The starting design was a 126-residue nanobody directed at a MarR-type helix-turn-helix protein from Sphingomonadales. It had no reliably modelled position on the target. Nothing was measured in a lab: all structures and effects on binding were computed.

Target: MRLVKSQSDDVFLTQLDALTFRFEDVPRLLRRTIDTALDGNDLSRTQWRLLAYALREEGMTQTELARCLELERAGVGQAIDALERKQLLERTKAPGDRRVWRIVPTDKARQLVPELRETINEVYEQMFDGFLDTEVETLHGFLDRIMINLGD

Starting nanobody: QVQLVESGGGPVEAGGSLRLSCAASGRRLHLYELAWFRQAPGKEREFLSVLSSFDGTTSIADSVKGRFTMSRDPAKITVYLQMNGLKPEDTAVYYCAAALFYSRNPDARKEFVTDWGQGTQVTVSS

In silico complex, binder last:
Amino acid sequence: MRLVKSQSDDVFLTQLDALTFRFEDVPRLLRRTIDTALDGNDLSRTQWRLLAYALREEGMTQTELARCLELERAGVGQAIDALERKQLLERTKAPGDRRVWRIVPTDKARQLVPELRETINEVYEQMFDGFLDTEVETLHGFLDRIMINLGD
Amino acid sequence: QVQLVESGGGPVEAGGSLRLSCAASGRRLHLYELAWFRQAPGKEREFLSVLSSFDGTTSIADSVKGRFTMSRDPAKITVYLQMNGLKPEDTAVYYCAAALFYSRNPDARKEFVTDWGQGTQVTVSS
């Protein structure tokens, strides 16, 4: 949600209010931009994030993936089901733990990685157009400090 | 395209140490993961280590775990490989690599490399 600043209301809304409202706007716009970019790959943002984690570390359980994605287990399950139907993920049983499914990417998923990486990198280039590399690093550092202050 | 220049190789006695450096340059360096590989005579290139820029975690090959350590400078334009307790079987050409994607699966990691350095020779005498 975006507030329309009024000149008569400047005392009521502060510069930090404006800044913190942008904290809500930027992630929303980024999610929308990524979803639009991924539409050509027939993937949602959640599906892409789950696939990225599965490619990064094979053999994670649904519970472990839910933790990484900060999603409810049911929502993760639906994304795994969708990716399995697309032949991008498989459920397998680990040796010695037959009651727990582990999520493994397929060869089809591995072949898709260069295209997905290019798609996402184009979004990042759009997002940071005109930024110096040092400015991006400074922003990352500021976000880290804020997270520490809020108890992360 | 990323250009990669390795340095710090050379002869060393068994049990010794070396520190390899890789200086990276090019467009969009922040979009790449930098990793170390090596290639012994007659063998395929073997993954050694990568430091994830996503969460700062290190993946390192079991064959060198506890002996080799990867690090990078704060600007992320130079990465290092500290090699301790060197053995004759560590003799190889050591390569810096730039990849589009970080994976913990060792077999997949070569697949995603887009740029390789020229390599630096490490020769460990017994």

Residues are numbered sequentially along each chain, without an antibody numbering scheme. Every change was made in the nanobody, and each variant was compared with the parent sequence, the best design up to that point.

## Variant 1: R28K, H30K, R104L

R28K and H30K in CDR1, with R104L in CDR3, were predicted to weaken binding. They put two lysines in one loop and exchanged a charge for a hydrophobic side chain in the other. Neither design docked convincingly, so contacts could not explain the decline.

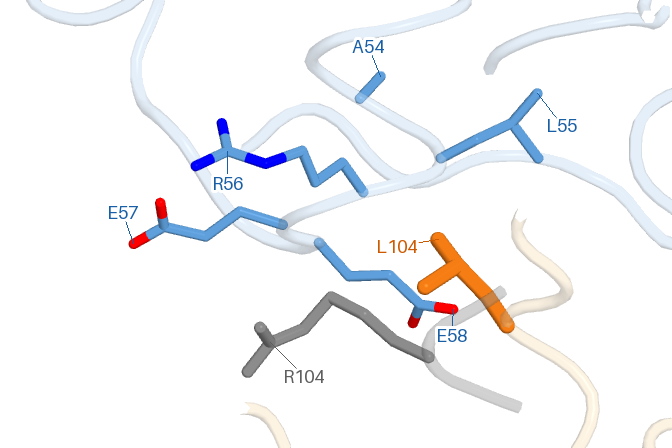
R104L near target Leu55 to Glu58, with the parent laid onto the variant's pose; close-ups show old side chains in gray, new ones in orange and target residues in blue. The close-ups each come from a single predicted structure, whose polar contacts are dashed; only those that persist from model to model count as bonds in the text.

## Variant 2: D55Y

Replacing an acid in CDR2 with an aromatic ring, D55Y, was predicted to weaken binding. The nanobody's placement remained uncertain, leaving no structural explanation.

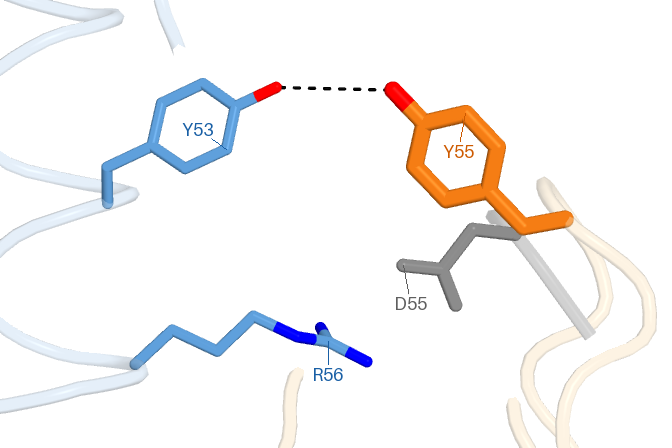
D55Y with target Tyr53 and Arg56.

## Variant 3: H30K, F54P, L100V

Weaker binding was predicted for H30K in CDR1, F54P in CDR2 and L100V in CDR3. The latter two reduced hydrophobic bulk, and proline also restricts the backbone. Without a dependable model of the complex, no single change could be blamed.

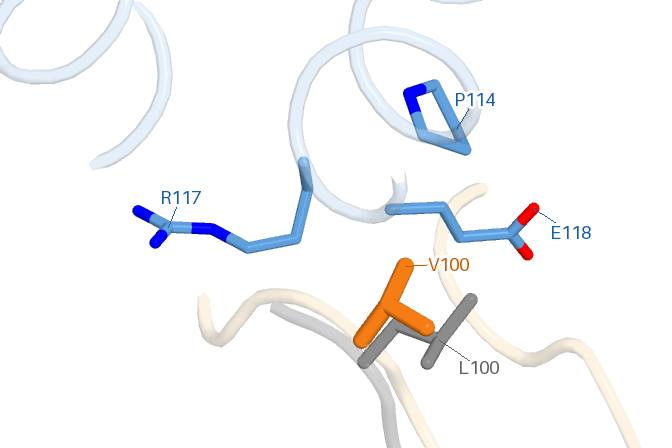
L100V with target Pro114, Arg117 and Glu118.

## Variant 4: D55Y, F101M

Pairing D55Y with F101M, which swapped a rigid CDR3 ring for a flexible chain, was predicted to weaken binding. Again no clear interface emerged, and the starting design remained the parent sequence.

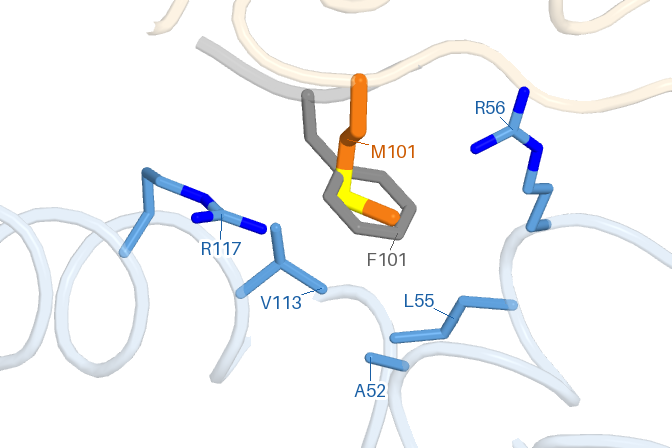
F101M with target Ala52, Leu55, Arg56, Val113 and Arg117.

## Variant 5: F101M, R104S

F101M and R104S, both in CDR3, were predicted to strengthen binding, and the nanobody now took a defined position. Met101 lay against target Leu55, Arg56 and Val113, all in helices. Ser104 made a backbone-to-backbone hydrogen bond with target Arg56, then packed against Glu57 and hydrogen-bonded to the backbone of Glu58 in the adjoining target loop.

A small polar residue may have let the two backbones approach while methionine adapted to the nonpolar patch. Neither change was tested alone, and both were carried forward.

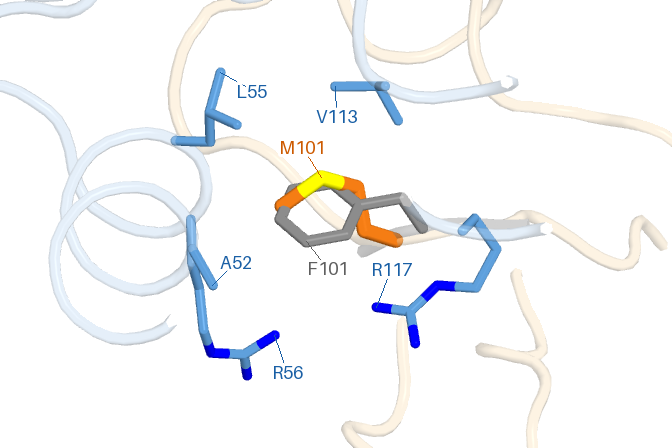
F101M beside target Ala52, Leu55, Arg56, Val113 and Arg117.

## Variant 6: H30D, N105H

H30D in CDR1 and N105H in CDR3 were predicted to weaken binding greatly. His30 had only grazed target Asp133 and Val136, while Asn105 had packed against and hydrogen-bonded to target Glu58. The variant could no longer be placed reliably. Repulsion between Asp30 and target Asp133, or a poor fit of histidine at Glu58, could have been responsible. The pair was dropped.

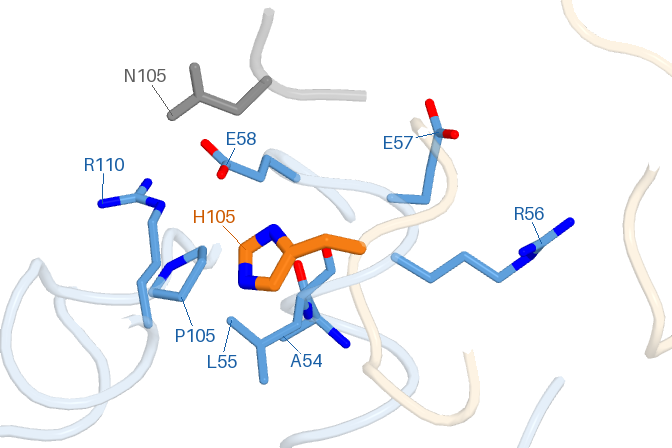
N105H near target Arg56, Glu57, Glu58 and Arg110, with the variant laid onto the parent's pose.

## Variant 7: A108Y

A108Y in CDR3 left predicted binding about the same. Alanine had just reached target Arg110, whereas tyrosine rested against it and hydrogen-bonded to target Asp107. The nanobody's Tyr102, however, lost its packing on target Arg56, which may have offset the gain. Ala108 stayed.

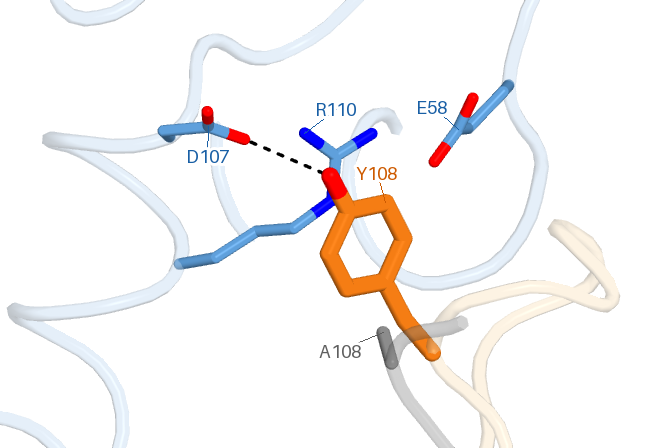
A108Y with target Glu58, Asp107 and Arg110.

## Variant 8: D55Y

On the current parent sequence, D55Y was predicted to strengthen binding, and it was kept. Asp55 had formed a salt bridge with target Arg56, while tyrosine merely brushed target His140. Elsewhere in the nanobody, Met101 gained contact with target Ala52, and Phe54 lost contact with target Tyr53.

The benefit may have come from CDR3 seating differently, since the tyrosine itself touched so little. The same change had been unfavorable in the starting design, so its value depended on the surrounding sequence.

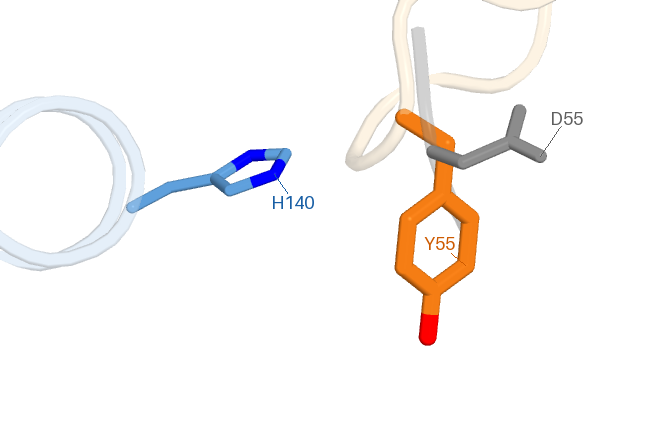
D55Y with target His140, the parent laid onto the variant's pose.

## Variant 9: Y55P

Predicted binding was essentially unchanged by Y55P. The faint contact with target His140 disappeared, and the nanobody's Phe54 again met target Tyr53. This suggested that removing aspartate had mattered more in variant 8 than adding a ring. Tyr55 was retained.

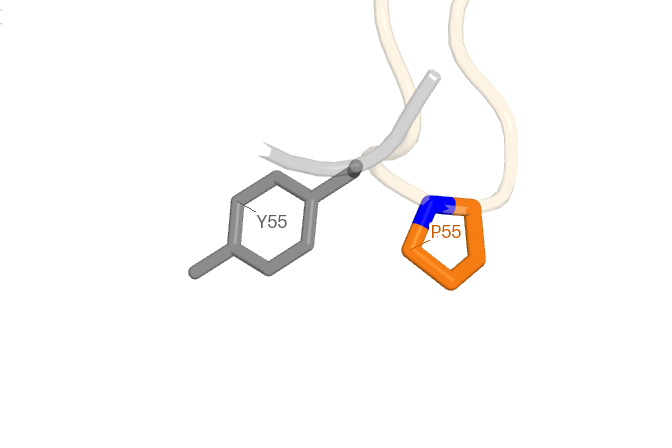
Y55P, with the parent laid onto the variant's pose and no target residue close enough to draw.

## Variant 10: S52G

S52G in CDR2 made no clear difference to predicted binding. Neither serine nor glycine had a lasting contact with the target, consistent with a position outside the interface. The parent sequence stood.

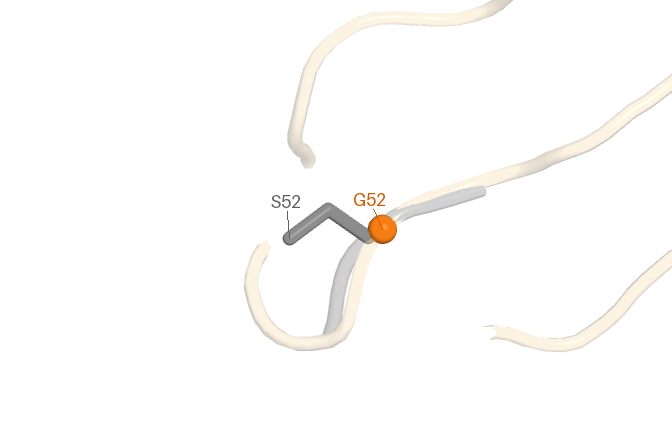
S52G, with no target residue near enough to draw.

## Variant 11: A108Y

Made with Tyr55 now in place, A108Y was predicted to weaken binding. Tyrosine again turned a marginal touch on target Arg110 into packing and hydrogen-bonded to target Asp107. The nanobody's Ser104 also gained a hydrogen bond to the backbone of target Arg56.

However, its Leu100 came away from target Val113 and Pro114, and its Met101 from Val113. The added contacts apparently did not repay this lost hydrophobic packing, and the change was not kept.

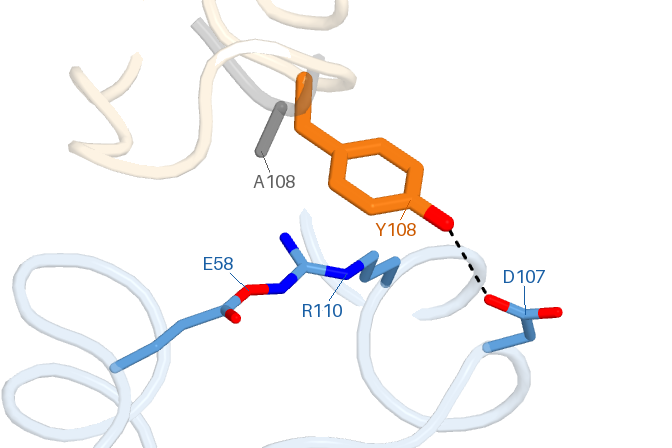
A108Y beside target Glu58, Asp107 and Arg110.

## Variant 12: E111D

Shortening a CDR3 acid with E111D was predicted to weaken binding. Glu111 had been just within reach of target Arg110, and aspartate made no persistent contact, although the nanobody's Arg27 gained a salt bridge with target Glu125. The longer acid may have sat better near the arginine, but so faint a contact explained little. Glu111 stayed.

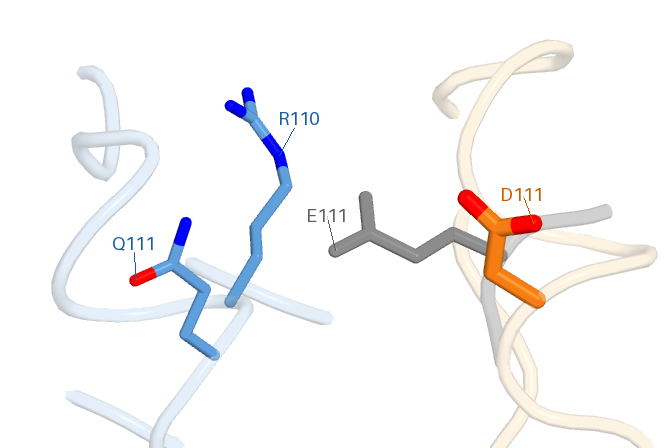
E111D with target Arg110 and Gln111.

## Variant 13: Y102F

For Y102F in CDR3, the prediction was much weaker binding. Tyr102 had lain against target Arg56, and removing only its hydroxyl left the complex without a reliable arrangement. The hydroxyl may have supported the loop's shape or suited the polar surroundings, but the packing contact alone did not account for so large an effect. Tyrosine was kept.

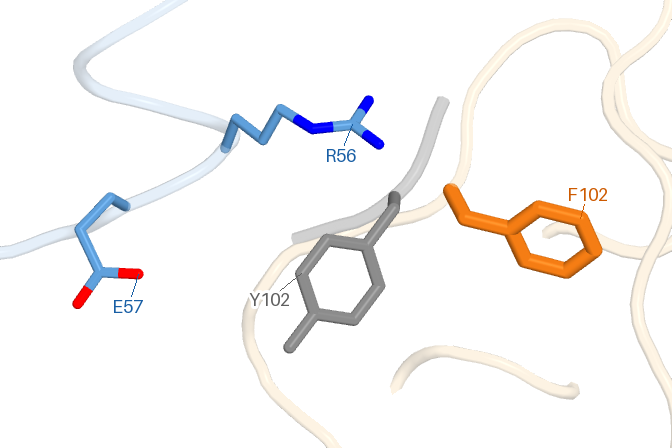
Y102F with target Arg56 and Glu57.

## Variant 14: M101W

M101W was predicted to weaken binding sharply. Methionine had fitted among target Ala52, Leu55 and Val113, whereas the tryptophan variant found no convincing position. The large, rigid ring system was probably too bulky for this patch, and Met101 remained.

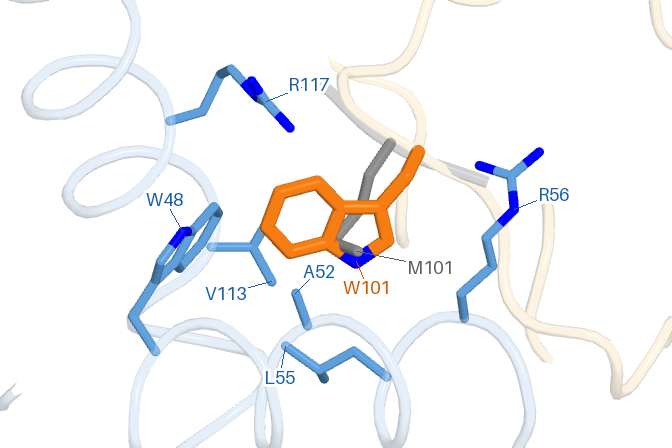
M101W with target Trp48, Ala52, Leu55, Arg56 and Val113.

## Variant 15: R28K, Y102Q, S103R

R28K in CDR1, together with Y102Q and S103R in CDR3, was predicted to weaken binding severely. Arg28 had packed and formed a salt bridge with target Glu125, Tyr102 had rested on target Arg56, and Ser103 had hydrogen-bonded to the backbone of target Leu55. No dependable docking survived.

Losing the tyrosine was a plausible cause, given variant 13, and a long arginine may also have crowded the target backbone. The effects could not be separated, and all three changes were discarded.

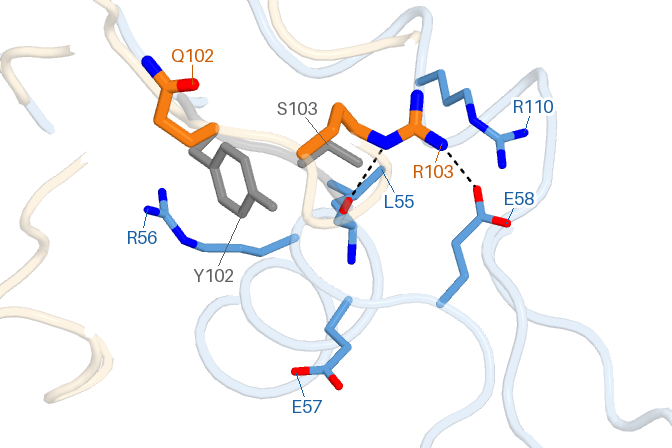
S103R and Y102Q with target Leu55, Arg56, Glu57, Glu58 and Arg110.

## Variant 16: L29F, S103T, A108Y

L29F in CDR1, with S103T and A108Y in CDR3, was predicted to strengthen binding greatly. Phe29 packed against target Asp133, where leucine had made no regular contact. Thr103 preserved serine's hydrogen bond to the backbone of target Leu55. Tyr108 lay against target Arg110, which alanine had only skimmed, this time without bonding to Asp107.

The CDR1 arginines also changed partners. Arg28 left target Glu125 and hydrogen-bonded to the backbone of target Phe128, while Arg27 formed salt bridges with target Glu118 and Glu125. Phenylalanine may have reseated CDR1 along this acidic surface, and threonine may have stiffened CDR3. A108Y had not helped alone, but none of the three could be credited individually. All entered the parent sequence.

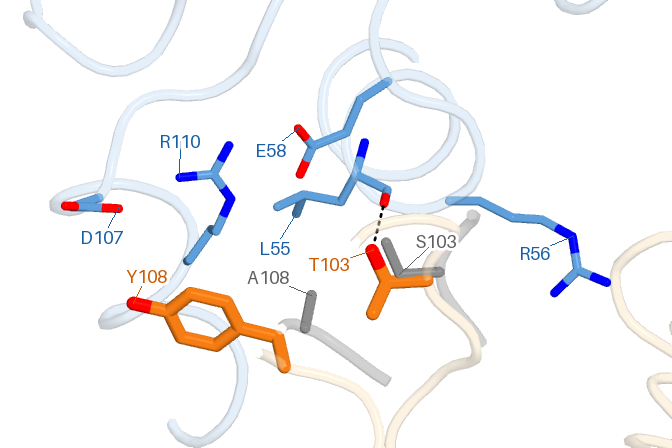
S103T and A108Y with target Leu55, Arg56, Glu58, Asp107 and Arg110.

## Variant 17: L31A, Y55H, F112T

A large loss of binding was predicted for L31A in CDR1, Y55H in CDR2 and F112T in CDR3. Ala31 kept the backbone hydrogen bond to target Asn121 but lost leucine's packing against Asn121, Tyr124 and Glu125. Thr112 did not maintain phenylalanine's contact with target Val113, and the nanobody's His30 lost its packing on target Asp133.

Position 55 made no sustained contact as either tyrosine or histidine, so trimming the two hydrophobic side chains was the likelier cause. None of the changes was kept.

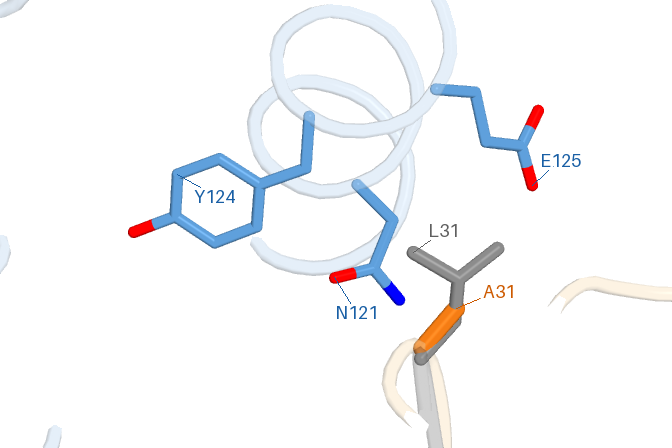
L31A with target Asn121, Tyr124 and Glu125.

## The resulting design

Variant 16 was the best overall, carrying L29F, D55Y, F101M, S103T, R104S and A108Y. It was predicted to bind far more strongly than the starting design, with moderate confidence in the modelled interface.

Final nanobody: QVQLVESGGGPVEAGGSLRLSCAASGRRFHLYELAWFRQAPGKEREFLSVLSSFYGTTSIADSVKGRFTMSRDPAKITVYLQMNGLKPEDTAVYYCAAALMYTSNPDYRKEFVTDWGQGTQVTVSS

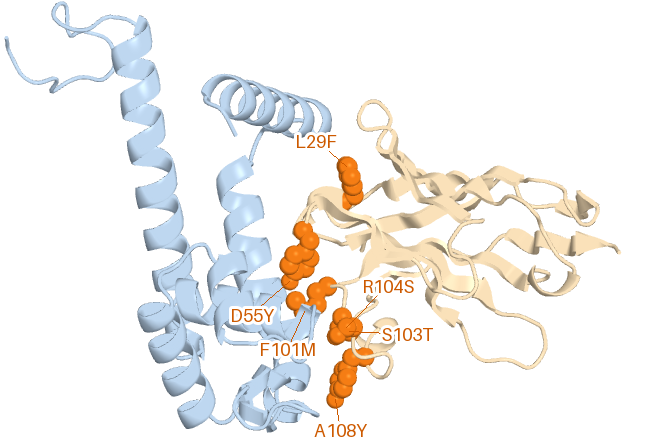
The final complex, with the target in pale blue, the nanobody in pale orange and side chains that differ from the start as orange spheres.

## What the predictions favored

In CDR3, the predictions favored hydrophobic side chains around target Val113: leucine at 100, flexible methionine at 101 and phenylalanine at 112. Tyrosine at 102 was preferred against target Arg56, which also formed a salt bridge with the nanobody's Glu33. Small polar residues at 103 to 105 supplied hydrogen bonds along target Leu55 to Glu58, mostly to its backbone.

In CDR1, the favored design set Arg27 against target Glu118 and Glu125, and Arg28 against target Asp133, with framework Arg72 pairing with target Glu137. Phe29 and His30 packed around target Asp133, and Leu31 against target Asn121, Tyr124 and Glu125. Several of these roles rested on modelled contacts or combined changes alone.

Nanobody positions 52 and 55 tolerated substitution, although tyrosine was preferred to aspartate at 55 once the nanobody had docked. Tyrosine at 108 was favored only in combination. The predictions argued against tryptophan at 101, phenylalanine at 102 and a shorter acid at 111. Less directly, they disfavored an acid at 30, bulky residues at 103 to 105, smaller side chains at 31 and 112, and new contacts gained at the expense of packing on target Val113.